# Design review: a minibinder against Lentzea Imm1

The binder covered the face of a β-sheet and its surrounding loops on the immunity protein Imm1 from Lentzea, possibly a single domain of that protein. This surface mixed aromatic side chains with acidic and other polar ones, and the 63-residue minibinder met it mainly through its third helix.

Target sequence: MATLEIWYDQKPDNDYGPGDPAIIVTTHEELTAFIDRVSERSGAQPCPSVVEVSIAEDPYGFPTINAGIGSDRGYVRVSGADELRATPGSPDATGERVYDFQGHETLVAASCEVPLATVRVVLAAYLDHGGLIPADFPHLAPVS

Starting binder: RHFPPFSEEEVEEIFSLYEEFYGSEDADETLRLLEENKDDPEKLEIIFKYMVKHVQFYLINHQ

The predicted pose of the binder on its target:
């Protein structure tokens, strides 16, 4: 079973900084609880949060994950060594959405946004496969 | 200062990118914390990993 390290802390005062350890997730129950907590907090914020996820066994290696977790929508970007994949939302969606990474704005193509249920599926697959997601995984497509 | 698996040159580049991406105030605070905790390897690793993960986040999202 993989051990996930997740960078997220959106306290009301937003005082997460250097010296604060990552959030550790090792089970599907912990992952569900984490996503539920971020989703609820995102609904009370000016814009939803994005988190960074990696595995504890190789925290600096590829692939890594950025996951936007809104109240009912989100996105996932999976960064490999030389390829970026993202959740394929509506091709008709145009423009960008703003997500918050610990007080810093992050712009994401609106065409990457999907229902939150899809974000849960992708993150669960990352946990199950030890930080490896198959190249033909149906919820991810290459980003040009 | 050595932070495996990174070389000294890589550590300096990471810090430079962190300052470029997140600003001098955040970079100065990180330096201060590294100096304050120089005799605590576990704390040093937490501080450094935070910085690396923030640099990686920026590179992935702002290209």
């Amino acid at each position: 079973m993989a051990t996930l390290e997740i960078w997220y802390d959106q306290k009301p005062d937003n005082d997460y900084g250097p010296g604060d350890p990552a959030i550790i997730v090792t089970t599907h129950e912990e992952l569900t609880a984490f996503i539920d907590r971020v989703s609820e907090r995102s609904g009370a914020q000016p814009c939803p949060s994005v988190v960074e996820v990696s595995i504890a066994e190789d925290p600096y290696g590829f692939p890594t994950i950025n996951a936007g977790i809104g109240s009912d929508r989100g996105y996932v970007r999976v960064s490999g060594a030389d390829e970026l994949r993202a959740t394929p939302g509506s091709p008709d969606a145009t423009g960008e959405r703003v997500y918050d990474f610990q007080g810093h704005e992050t712009l994401v193509a609106a065409s990457c946004e999907v229902p939150l249920a899809t974000v849960r599926v992708v993150l669960a697959a990352y946990l199950d496969h030890g930080g490896l997601i198959p190249a033909d995984f149906p919820h991810l497509a290459p980003v040009s | 200062r050595h932070f495996p698996p990174f070389s000294e040159e890589e550590v300096e580049e990471i810090f430079s990118l962190y300052e470029e991406f997140y600003g001098s105030e955040d970079a100065d605070e990180t330096l201060r914390l590294l100096e304050e905790n120089k005799d605590d390897p576990e704390k040093l690793e937490i501080i450094f990993k935070y910085m690396v993960k923030h640099v990686q986040f920026y590179l992935i999202n702002h290209q």

All structures and outcomes here were computed, and none was measured at the bench. Each mutant was built from, and compared with, the best design up to that point, called the reference. All edits were to the binder.

## Y22→I

Y22, in helix 1, rested against target H104. With isoleucine there, the mutant ranked about level with the reference and was not kept. I22 still met H104, and neighbouring binder F21 reached target F101 and H104, so an aromatic ring at 22 appeared dispensable.

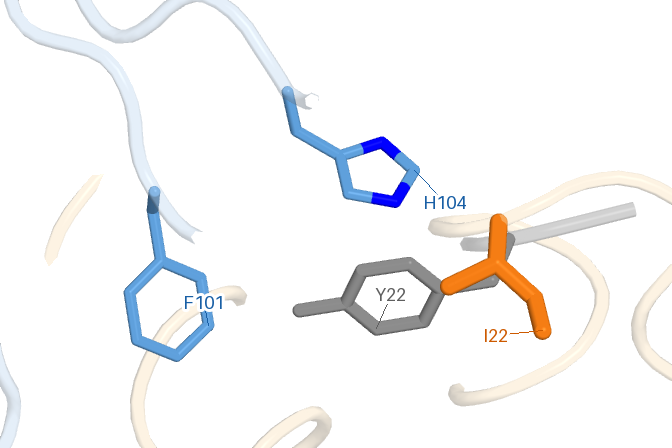
Y22→I near target F101 and H104, with the old side chain gray, the new one orange and target residues blue. Throughout, dashed lines are the polar contacts of just the one model drawn; the text counts only contacts that most of the models share.

## D26→T, L33→M and F57→K

In helix 2, D26 grazed target H104 and L33 lay against target P18. F57, in helix 3, sat among target V50, E52, N66, F101 and T106. Predicted binding was far weaker, and the mutant could not be placed reliably. A charge in the partly hydrophobic site of F57 was a plausible cause, though the other edits may have contributed.

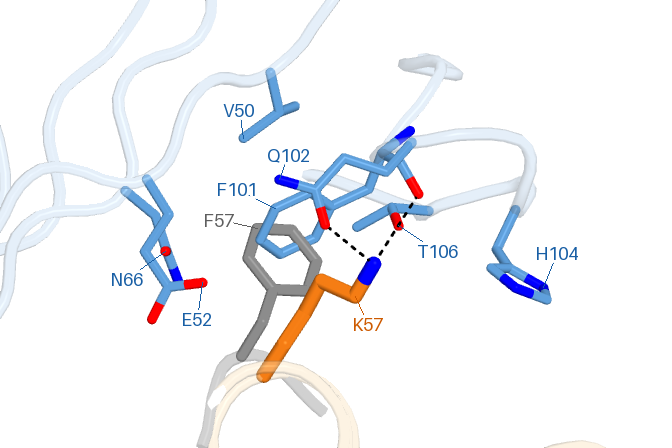
F57→K with target V50, E52, N66, F101 and T106.

## F57→M

This edit alone exchanged the ring lying across the target's sheet for a flexible hydrophobic chain. The mutant underperformed in silico. M57 kept target V50, N66 and F101 but lost E52 and T106, suggesting that the site favored the breadth of a ring as well as its hydrophobicity.

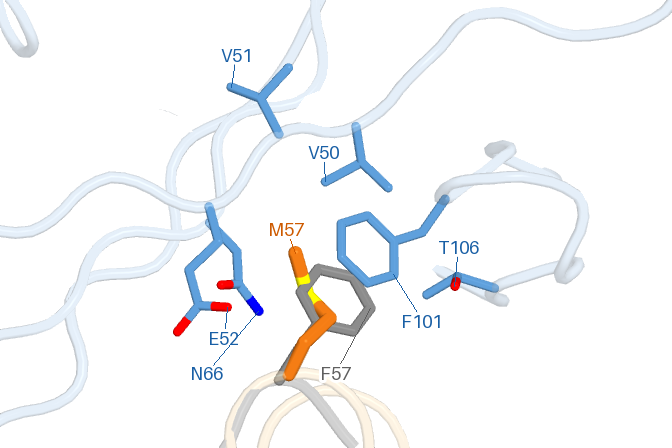
F57→M among target V50, E52, N66, F101 and T106.

## D26→G, L33→V and K49→D

D26 and L33 bordered target H104 and P18, respectively. K49, in helix 3, formed a salt bridge with target E5 and leaned on target W7, P59 and Y60. The mutant ranked lower. D49 hydrogen-bonded to target Y60 but gave up the salt bridge and P59, while V33 kept P18 and G26 made no lasting contact. Reversing the charge near E5 probably hurt, and glycine may also have loosened helix 2.

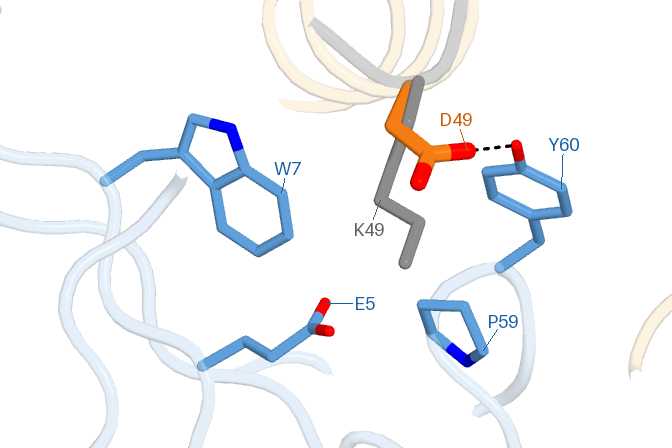
K49→D beside target E5, W7, P59 and Y60.

## T30→D, I46→Q and N61→Q

T30, in helix 2, only brushed target P18. In helix 3, I46 covered target G19, D20 and P21, while N61 hydrogen-bonded to target N66 and touched T106. The mutant outperformed the reference in silico and replaced it, carrying all three edits forward.

D30 settled against P18, and Q46 hydrogen-bonded to the G19 backbone. Q61 kept the asparagine's partners and added hydrogen bonds to target Y75 and the L107 backbone. The longer amide seemed to reach more of this polar patch, but its share of the gain was not isolated.

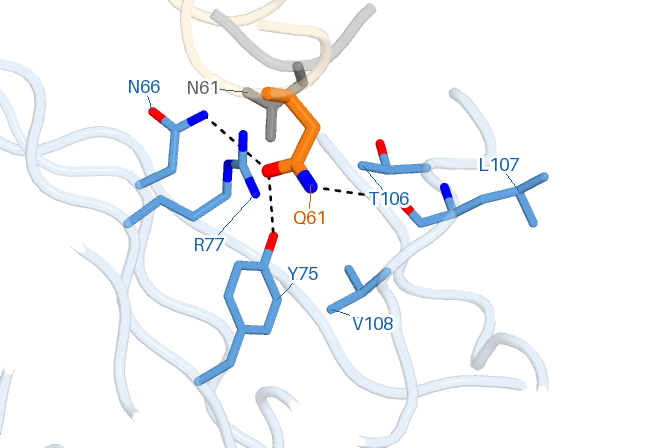
N61→Q with target N66, Y75, T106 and L107.

## Q46→H, Y50→M and Q61→A

Q46 bonded to the target's G19 backbone, and Q61 to target N66, Y75 and L107. Y50, also in helix 3, spanned target W7, Y16, G17 and P18. This combination ranked far lower. H46 preserved the G19 bond, but M50 lost G17 and P18, and A61 had no side-chain group for hydrogen bonding. Reduced loop coverage and the missing amide were both likely costs.

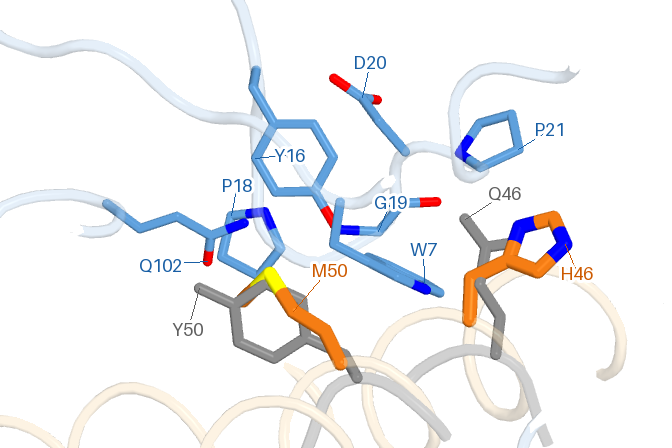
Y50→M and Q46→H near target W7, Y16, P18, G19 and P21.

## I60→Y

Binder I60, near the end of helix 3, touched target T64, N66 and S79, and its backbone hydrogen-bonded to target R77. Tyrosine made predicted binding stronger, and this mutant became the reference. Binder Y60 kept T64, S79 and the R77 bond while trading N66 for target F62. Reaching that aromatic loop residue probably explained the gain, which came despite the loss of binder Q61's bond to target L107.

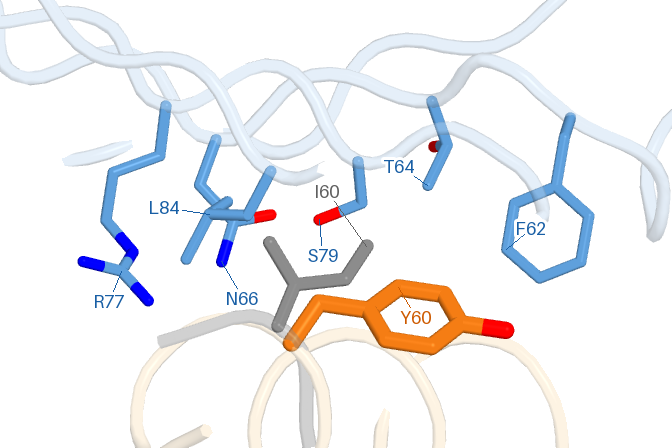
I60→Y among target F62, T64, N66, R77 and S79.

## Q46→L, K53→L and Q61→A

In the updated reference, Q46 only skimmed target P18, D20 and P21, and Q61 bonded to target N66 and Y75. K53, midway along helix 3, formed a salt bridge with target E52, hydrogen-bonded to target S54 and the P59 backbone, and lay against target W7 and Y60. The mutant underperformed by a wide margin in silico.

L53 retained only W7, and A61 scarcely reached the target. L46 gained contact with target G19 and P21, which apparently could not offset the polar bonds lost at 53 and 61.

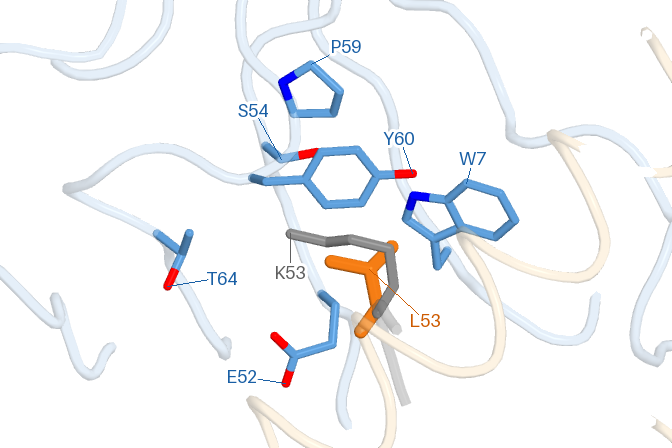
K53→L with target W7, E52, S54, P59 and Y60.

## Q46→R, Y50→Q and Y60→I

Q46 lay loosely beside the target's P18 loop, Y50 covered target W7 and Y16 through P18, and binder Y60 reached target F62, T64 and S79. Predicted binding fell far below that of the reference. R46 and Q50 both hydrogen-bonded to the G19 backbone, and Q50 also to Y16. However, Q50 lost G17 and P18, and I60 lost F62 and T64. The new hydrogen bonds seemed a poor exchange for the aromatic packing.

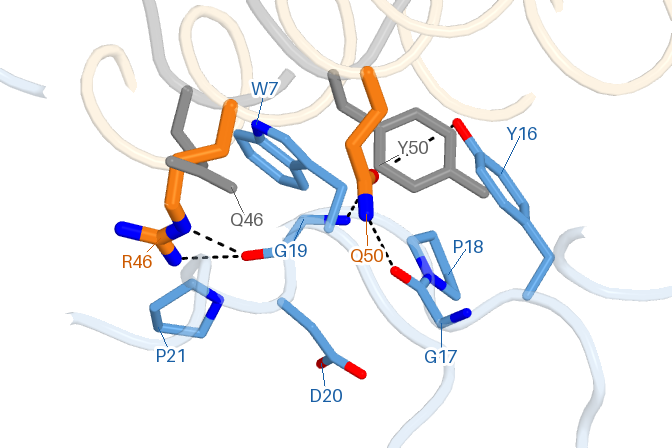
Y50→Q and Q46→R beside target W7, Y16, G17, P18, G19 and P21.

## Y22→Q, K53→E and F57→L

Y22 touched target H104, K53 paired with target E52, and F57 occupied the site between target V50 and F101. The mutant ranked far lower, with no trustworthy model of the complex. Glutamate at 53 could have been repelled by E52, and leucine may have underfilled the site at 57, but neither effect was separated out.

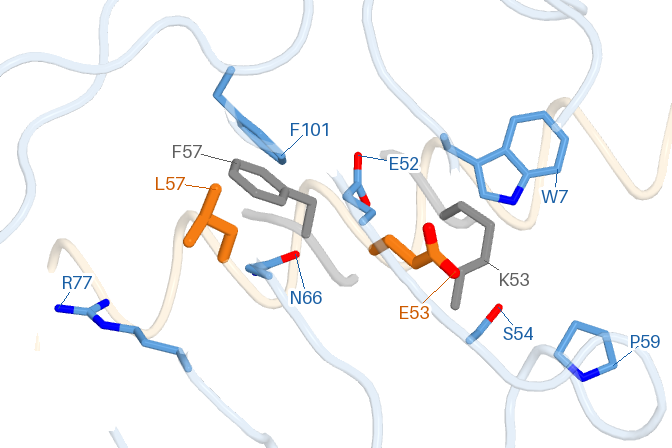
K53→E and F57→L near target W7, E52, S54, N66 and F101.

## L33→Y, K53→R and F57→M

L33 rested on target P18, while K53 and F57 both met target E52. In silico, this mutant underperformed severely, and its position on the target was uncertain. Arginine preserved the charge, though its bulkier tip may not have fitted. F57→M had already been unfavorable alone and L33→Y added bulk, so arginine could not be judged separately.

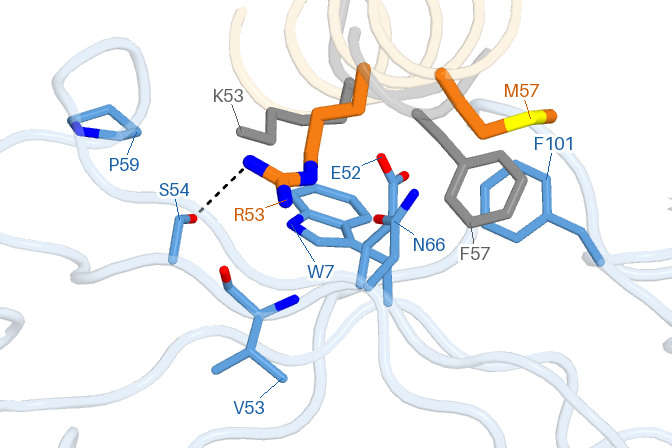
K53→R and F57→M with target W7, E52, S54, N66 and F101.

## F6→Q, Y50→L and Q63→H

F6, in the binder's N-terminal loop, leaned on target Y60. Y50 covered target W7 and the Y16 loop, and terminal Q63 lightly touched target R77 and S79. Predicted binding was much weaker, and no dependable binding mode emerged. Losing the rings at 6 and 50 was a reasonable explanation, though there were no contacts to check it against.

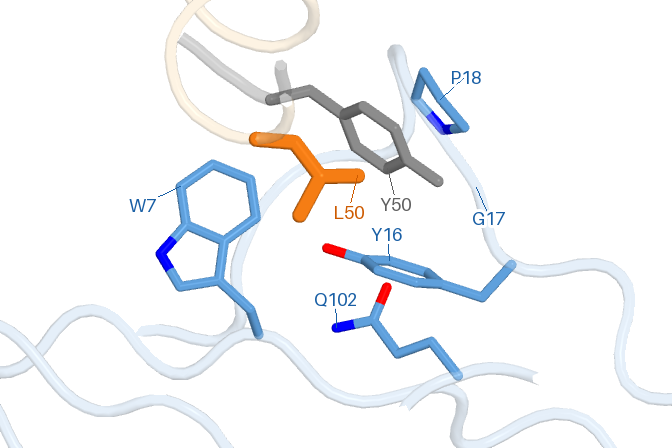
Y50→L near target W7, Y16, G17 and P18.

## K53→Q

This single edit put a neutral amide in place of the lysine that engaged target W7, E52, S54, P59 and Y60. The mutant ranked far below the reference. Q53 still touched W7 and E52 and bonded to the P59 backbone, but the salt bridge, the S54 bond and the contact with target Y60 were gone. Lysine's charge and reach therefore seemed central to this site.

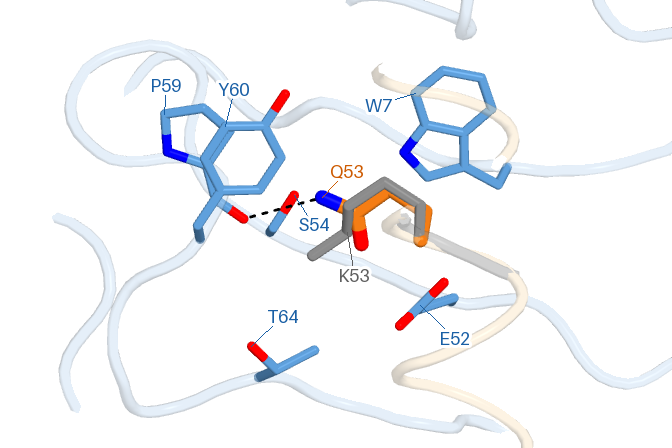
K53→Q among target W7, E52, S54, P59 and Y60.

## D26→E, A27→S and Q56→H

In helix 2, D26 hardly reached target H104, and A27 had no persistent target contact. Q56, in helix 3, hydrogen-bonded to the backbone of target Y60. The mutant ranked higher and became the reference, with all three edits retained.

The longer E26 hydrogen-bonded to H104, H56 laid its ring against target Y60 in place of the backbone bond, and S27 stayed off the interface. Either new interaction could have accounted for the gain.

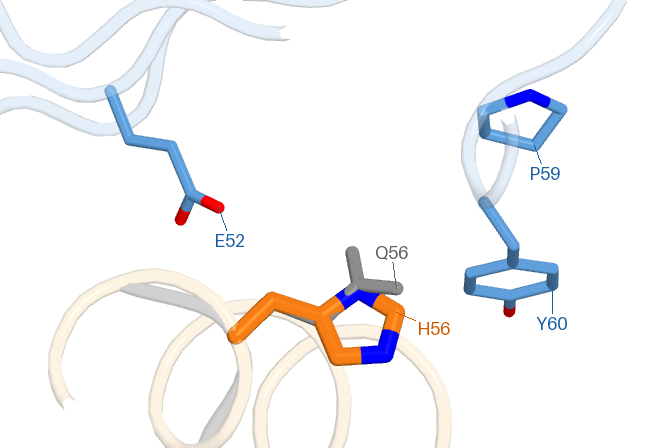
Q56→H beside target E52, P59 and Y60.

## E25→D, Y60→I and H62→N

E25, in helix 2, made no regular contact with the target. Binder Y60 lay against target F62, T64 and S79, and H62, at the end of helix 3, grazed target R77. Predicted binding weakened sharply. I60 exchanged F62 for N66, neither D25 nor N62 engaged the target, and binder E26 lost its bond to H104. This agreed with the earlier preference for tyrosine at 60, although the accompanying edits may have deepened the drop.

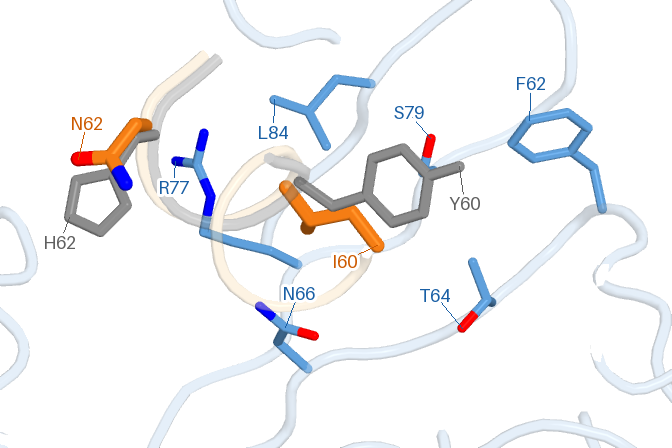
Y60→I and H62→N with target F62, T64, N66, R77 and S79.

## F6→M

Binder F6 met the target only at Y60. With methionine in its place, the mutant underperformed markedly in silico. M6 made only glancing contact with that tyrosine, and binder K53 lost touch with it too. The phenylalanine may have helped organize the packing around target Y60, which would explain so large an effect from a seemingly peripheral residue.

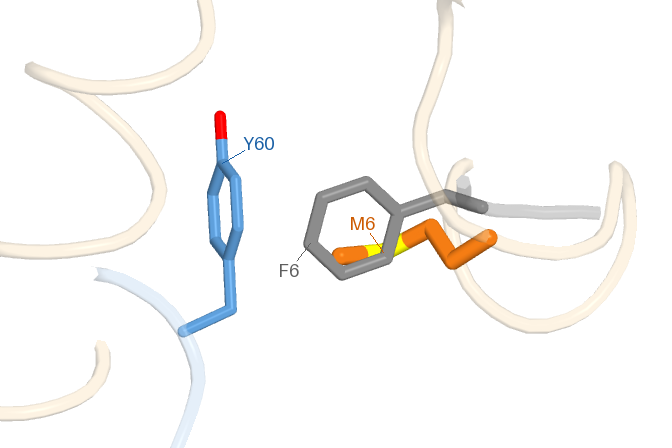
F6→M next to target Y60.

## The final design and the target's preferences

The best design carried D26→E, A27→S, T30→D, I46→Q, Q56→H, I60→Y and N61→Q. It ranked far higher than the starting binder, and its interface was predicted with confidence.

Final binder: RHFPPFSEEEVEEIFSLYEEFYGSEESDEDLRLLEENKDDPEKLEQIFKYMVKHVHFYLYQHQ

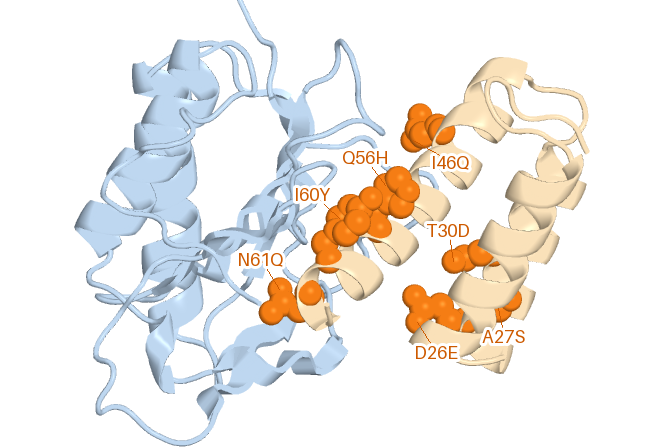
The final complex, with the target pale blue, the binder pale orange and side chains that differ from the start as orange spheres.

The predictions favored a helix 3 that combined aromatic packing with well-placed polar groups. Single edits gave the clearest evidence. They supported binder K53 against target E52 and S54, binder F57 in the site formed by target V50, N66, F101 and T106, binder Y60 beside target F62, and the binder's loop residue F6 against target Y60.

Grouped edits gave softer support for binder K49 opposite target E5, Y50 over the target's Y16 to P18 loop, and Q61 bonding to target N66 and Y75. Binder E26, D30, Q46 and H56 also arrived in favorable groups, without individual evidence. Position 22 tolerated isoleucine as well as tyrosine.

The predictions argued against neutralizing K53, placing acids at 49 or 53, or shortening Q61 to alanine. They also disfavored every non-aromatic residue tried at binder positions 6, 50, 57 and 60, even hydrophobic ones.